Researcher: A tryptophan sits beside the active-site cysteines of bacterial thioredoxin, on the surface this nanobody is modelled against.

The target is: MSAAKDVTDATFQAEVLENSKPTIVDFWAEWCGPCRQLGPVLDALAAEHAEQVDVVKVNVDDNPAIASQYGITSIPAVYLFANGEVAKTSIGAKPKSALEKEFAEYLTPSA

The starting nanobody is: EVQVVESGGGLVQPGGSLRLSCAASGFNSNEIFEGVAWYRQAPGNQHERVAIIYDDGITDYRDSVKGRFTISRDNAKNTGYLQMNSLKSEDTAVYYCATYYSDPGNPDVFRIYWGQGTQVTVSS

In silico complex, binder last:
């Protein structure tokens, strides 16, 4: 499982939408096999890019309001929020390099 | 296109019973059922999970409904049910169904289909 902070329907506004750093949100469920495979991948990404992004997780079984609001129909769903808005999405379990390529704009210091 | 339709809501007196149904259709034939859950939202409150039943038959319930609500599923009809007994005024809410499927053709994802809700009102 991911070591990322658990964010809930009650805390999502403050932890994600009002976060000044780009925030990667892992929408997952306990019994979702691909979600369990992705957890360690996101932990590694978070550790490597801690200065550039925050990584949090939302359990869709426990937090259906946020899942419904963003229309989550496939998990794991990895959404990158910037300035209170969805900037990037990635659907399904993927290796770290694939996620880094998809989110590269937000994972590298300005060049 | 997958559709999930809830039914069976309505107005009932305290102590009464209702049976909610959650019918899923439009999925491709390769998708495999993994579970169905019922959620509810009362005015001014956030959504909360009421019950879930997994493909292996294991269930889980919110403490406030244990012993009163029973979740079940008819696999042949792709329909989930929530039997609600001994209803209380605090059970008044819109009830939502979420159905979960895996797709062998896309094993990297797990699919969730949401219904639009059915109103349950418990009032004397």
């Amino acid at each position: 499982m991911s070591a990322a902070k658990d964010v809930t329907d009650a805390t999502f506004q403050a932890e994600v939408l009002e976060n000044s750093k780009p925030t990667i949100v892992d929408f997952w469920a306990e019994w979702c096999g691909p979600c369990r495979q992705l957890g360690p991948v996101l932990d590694a990404l978070a550790a490597e890019h801690a200065e550039q992004v925050d990584v949090v997780k939302v359990n869709v079984d426990d937090n259906p309001a946020i899942a419904s609001q963003y229309g989550i129909t496939s998990i794991p769903a990895v959404y990158l929020f910037a300035n209170g808005e969805v900037a990037k999405t990635s659907i399904g379990a993927k290796p770290k390099s694939a996620l880094e390529k998809e989110f590269a704009e937000y994972l590298t210091p300005s060049a | 296109e997958v559709q999930v339709v809830e039914s069976g809501g309505g107005l009932v007196q305290p102590g009464g019973s209702l049976r909610l149904s959650c019918a899923a259709s439009g999925f491709n034939s390769n998708e495999i059922f993994e579970g169905v859950a019922w959620y509810r939202q009362a005015p001014g409150n956030q959504h909360e999970r009421v019950a879930i039943i997994y493909d292996d038959g294991i269930t889980d319930y919110r403490d406030s409904v244990k012993g009163r609500f029973t979740i079940s599923r008819d696999n042949a009809k792709n329909t989930g049910y929530l039997q609600m007994n001994s209803l209380k005024s605090e059970d008044t809410a819109v009830y939502y169904c979420a159905t979960y499927y895996s797709d062998p053709g896309n094993p990297d994802v797990f699919r969730i289909y949401w219904g639009q809700g059915t109103q349950v009102t418990v009032s004397s």

How do they meet?

Modeller: The binder's I52 and Y54 in CDR2, with Y100 and F110 in CDR3, gather around that tryptophan, W31. CDR3 also forms backbone hydrogen bonds with target T73, I75 and A93, while the framework meets target D61, P64 and A65. Numbering is sequential along each chain, with no antibody scheme. Every structure and effect here is a computed prediction, with nothing measured in a lab.

Researcher: Call the best design at each point the parent. Characterise the binding outcome of I112→A in CDR3.

Modeller: Impaired binding is predicted. I112 rests against target T73 and I75 and makes the backbone bond to T73. The mutant cannot be placed reliably, so lost hydrophobic packing is only a likely cause.

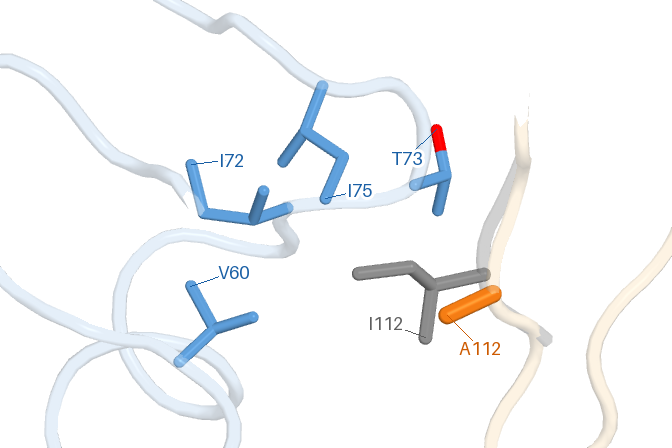
I112→A is laid onto the parent's pose near target V60, I72, T73 and I75, with the old side chain gray, the new one orange and target residues blue. These views use one predicted model apiece and draw its polar contacts as dashes; the text goes by what most predictions agree on, which may be fewer bonds.

Researcher: Is the mutant with F110→Y and I112→S predicted to be the better binder?

Modeller: No, predicted worse. In the parent, F110 lies against target W31, C32 and I75, and I112 also touches I75. Both mutations add polarity there, but no dependable pose emerges, and their effects cannot be separated.

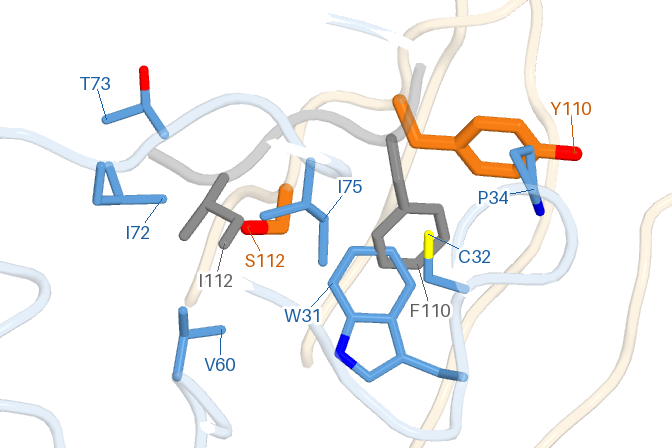
F110→Y and I112→S are shown with target W31, C32, T73 and I75.

Researcher: What happens to binding when CDR3 carries D108→N?

Modeller: It is expected to stay level, so the parent remains. Asparagine keeps the contacts with target G92 and A93, including the backbone bond to A93, which suggests that the negative charge is dispensable.

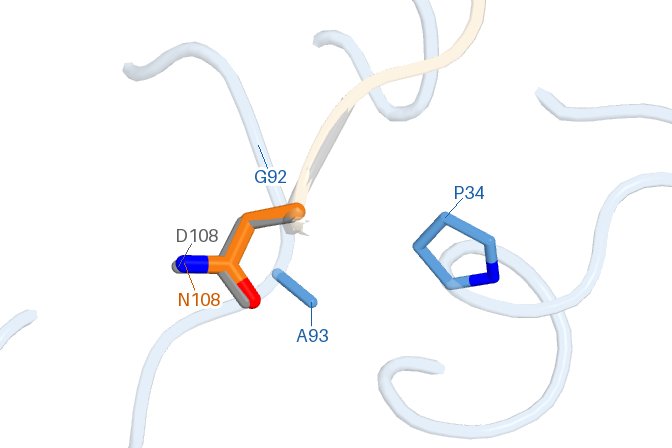
D108→N is shown with target P34, G92 and A93.

Researcher: Characterise the outcome of Y100→W, also in CDR3.

Modeller: Improved binding is predicted, and this mutant becomes the parent. Tyrosine touches target W31 and hydrogen-bonds to target D61, whereas tryptophan keeps only the W31 contact. Binder I112 now reaches W31 as binder I52 loses it. The broader ring may pack well enough to outweigh the missing bond.

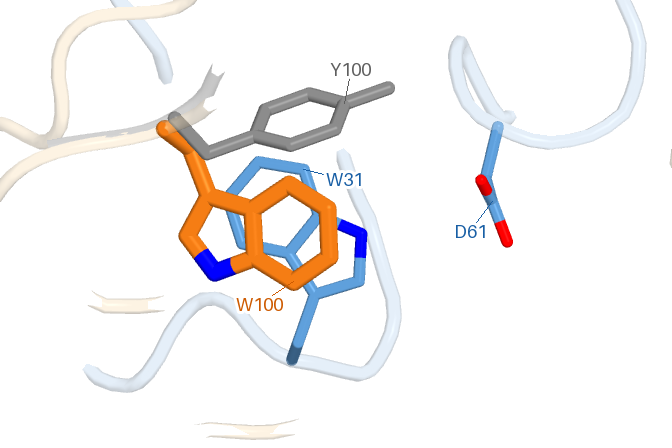
Y100→W is shown with target W31 and D61.

Researcher: With W100 in place, is I112→A predicted to bind better?

Modeller: No, predicted far worse. The parent's isoleucine now touches both W31 and I75 on the target, which a methyl group probably cannot span. The mutant's placement is too uncertain to give new contacts.

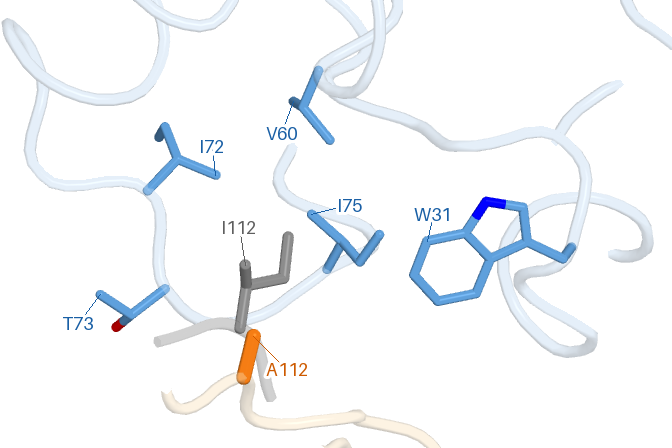
I112→A is shown with target W31, T73 and I75.

Researcher: What happens when this parent carries D108→N?

Modeller: Predicted binding holds level, and the mutation is not kept. Packing against target G92 and A93 fades, but the backbone bond to A93 survives and may be the part that matters.

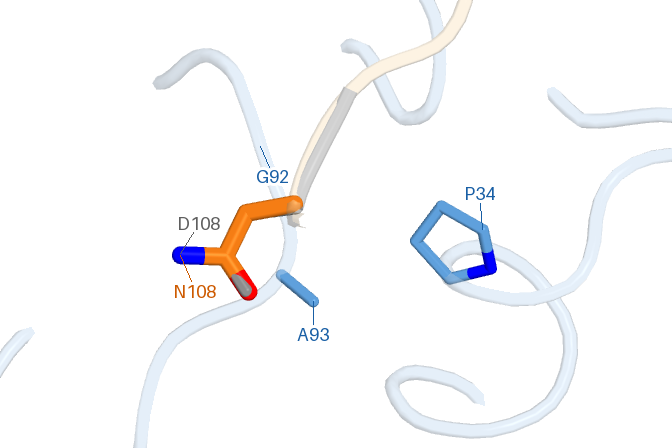
D108→N appears beside target P34, G92 and A93.

Researcher: Characterise the effect of I112→S alone.

Modeller: Severely impaired binding is predicted, with no trustworthy pose. Serine is small and polar, so it presumably cannot replace isoleucine against the hydrophobic side chains of target W31 and I75.

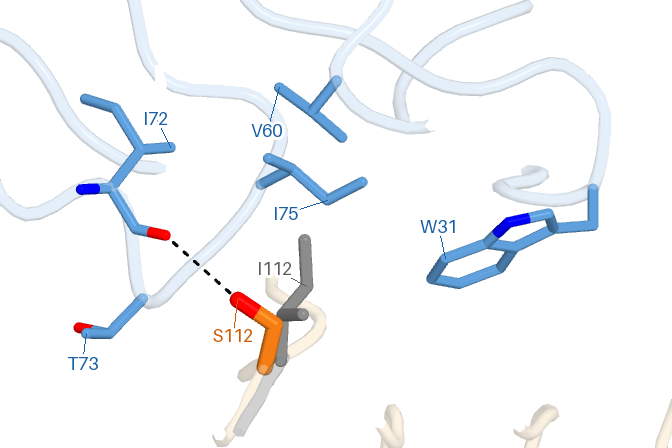
I112→S is shown with target W31, T73 and I75.

Researcher: Is F110→Y alone predicted to give a better binder?

Modeller: No, predicted comparable, so the parent stays. Either ring lies against target W31, C32 and P34, and the backbone bond to target I75 persists. The site seems to have room for the hydroxyl.

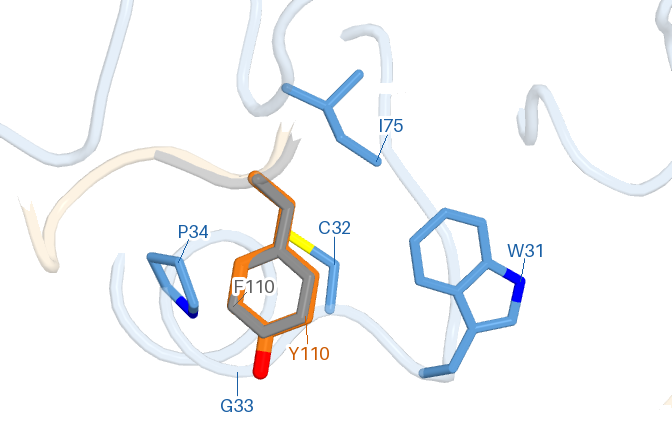
F110→Y is shown with target W31, C32, P34 and I75.

Researcher: What happens with F110→Y and I112→A together?

Modeller: Binding is expected to deteriorate. Y110 keeps the phenylalanine's contacts. A112 still touches target W31 and bonds to T73, but no longer reaches I75. In the framework, Y39 loses its bond to the backbone of target D61, and W114 leaves target P64. The single mutants point to alanine as the likelier cause.

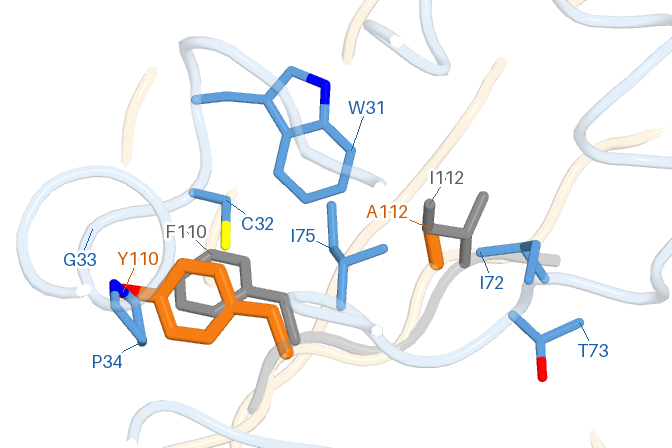
F110→Y and I112→A are shown with target W31, P34, T73 and I75.

Researcher: Characterise the outcome of D108→W.

Modeller: Essentially unchanged binding is predicted, and the parent stands. Tryptophan keeps the packing and backbone bond at target A93 but loses G92, while binder V109 gains target I75. Such tolerance fits a position that works mainly through its backbone.

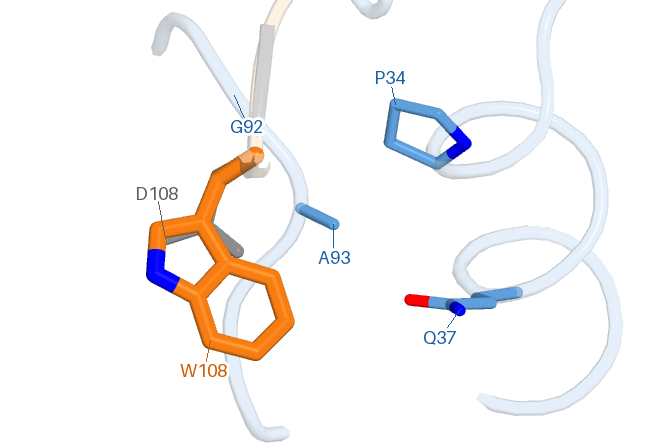
D108→W is shown with target P34, Q37, G92 and A93.

Researcher: Is the mutant combining D108→N and F110→Y predicted to be the better binder?

Modeller: Yes, predicted better, and both mutations join W100 in the parent. N108 retains the contacts with target G92 and A93, and Y110 those with W31, C32, P34 and I75. Binder I52 returns to W31, while binder Y39 loses its bond to the backbone of target D61. Neither mutation helps alone, and these contacts do not clearly explain why the pair does.

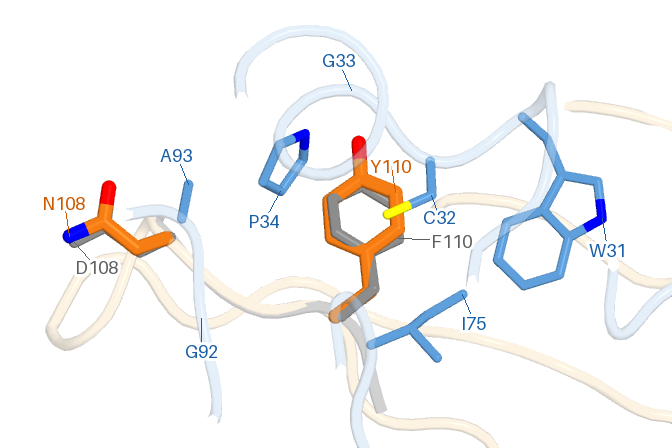
D108→N and F110→Y are shown with target W31, P34, I75, G92 and A93.

Researcher: What happens when CDR2 carries Y54→T?

Modeller: Binding is predicted to improve, and T54 is carried forward. Tyrosine leans on target W31, whereas threonine makes no lasting contact with the target. A smaller residue might ease crowding around W31, but the contacts alone do not account for the gain.

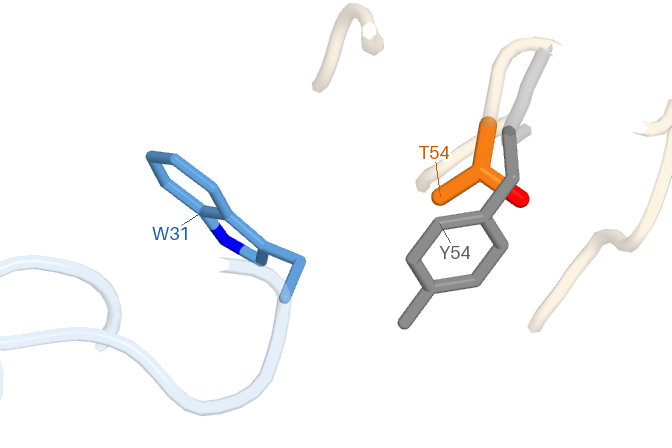
Y54→T is shown with target W31.

Researcher: Characterise the effect of I112→P.

Modeller: Greatly impaired binding is predicted. Proline touches target T73 but loses the backbone bond to it, along with the packing on W31 and I75. Binder V109 gains target I91. Proline has no amide hydrogen to donate and restricts the backbone, which plausibly disrupts the pairing of the two chains.

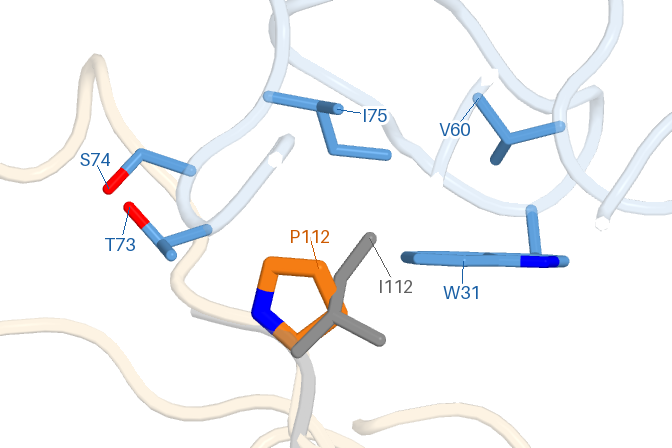
I112→P is shown with target W31, T73, S74 and I75.

Researcher: Is R111→P, next door in CDR3, predicted to bind better?

Modeller: No, predicted much worse. Both residues only graze target T73 and S74, so the contacts offer no explanation. Position 111 lies between two residues that bond to the target's backbone, and proline may strain that stretch.

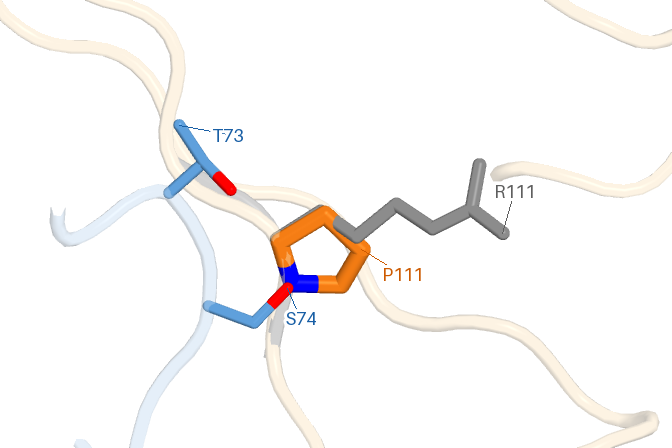
R111→P is shown with target T73 and S74.

Researcher: What happens when the binder carries I112→M?

Modeller: Modelled binding deteriorates. Methionine keeps the packing on target W31 and I75 and the bond to T73, and adds packing on I72 and T73, while binder V109 picks up target I91. Touching more need not mean fitting better: branched isoleucine may suit this spot more than a long, flexible chain does.

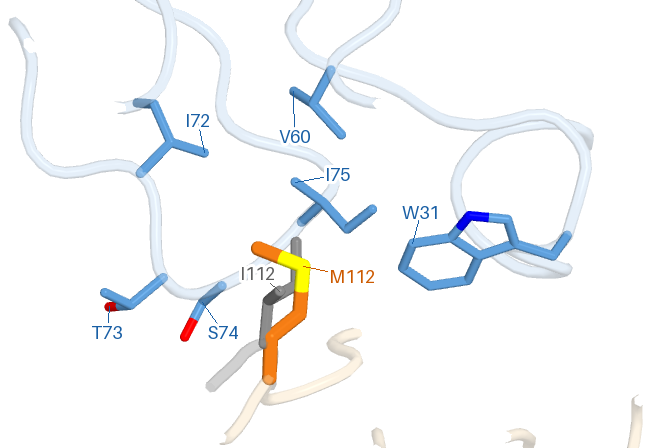
I112→M is shown with target W31, I72, T73 and I75.

Researcher: Characterise the outcome of I52→T in CDR2 with V109→A in CDR3.

Modeller: Strongly impaired binding is predicted. I52 rests on target W31, but T52 finds no stable partner. V109 sits against target S74 and I75, while A109 merely brushes P34, I75, P76, I91 and G92. Both mutations remove hydrophobic surface, and either or both could be responsible.

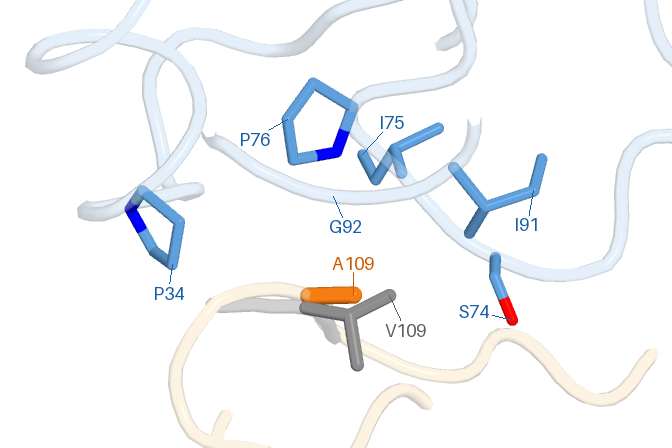
V109→A is shown with target P34, S74, I75, P76, I91 and G92.

Researcher: Which design comes out best overall?

Modeller: The one carrying Y54→T, Y100→W, D108→N and F110→Y. It is predicted to bind far better than the start, with moderate confidence in the modelled interface.

Its sequence is: EVQVVESGGGLVQPGGSLRLSCAASGFNSNEIFEGVAWYRQAPGNQHERVAIITDDGITDYRDSVKGRFTISRDNAKNTGYLQMNSLKSEDTAVYYCATWYSDPGNPNVYRIYWGQGTQVTVSS

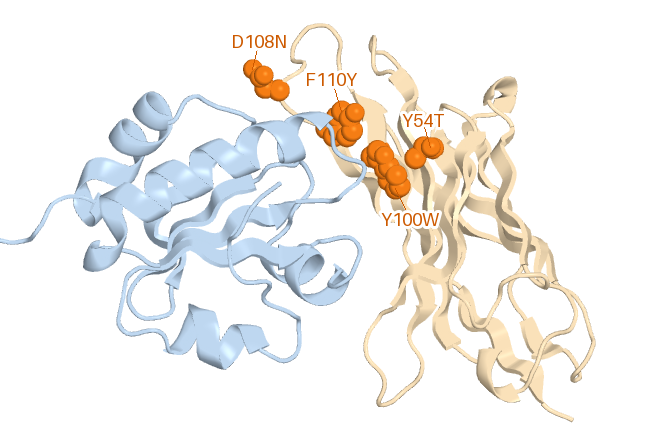
The whole final complex shows the target in pale blue and the binder in pale orange, with side chains that differ from the start as orange spheres.

Researcher: What does this target want from a binder?

Modeller: The predictions favor hydrophobic packing around target W31 and I75, with CDR3 bonded to the backbone of target T73, I75 and A93. On the binder, that means tryptophan at 100, an aromatic ring at 110 and isoleucine at 112, with I52 and V109 retained, though those two are only tested together. Position 108 tolerates varied side chains, with asparagine helping alongside Y110, and threonine is preferred to tyrosine at 54.

The framework completes the modelled interface, although no mutant tests it: Y39 and R49 meet target D61, the latter through a salt bridge, H47 covers target P64 and A65, and W114 touches P64 and bonds to the backbone of target I72. The predictions argue against small, polar or flexible replacements for I112, against trimming I52 and V109 together, and against proline at 111 or 112.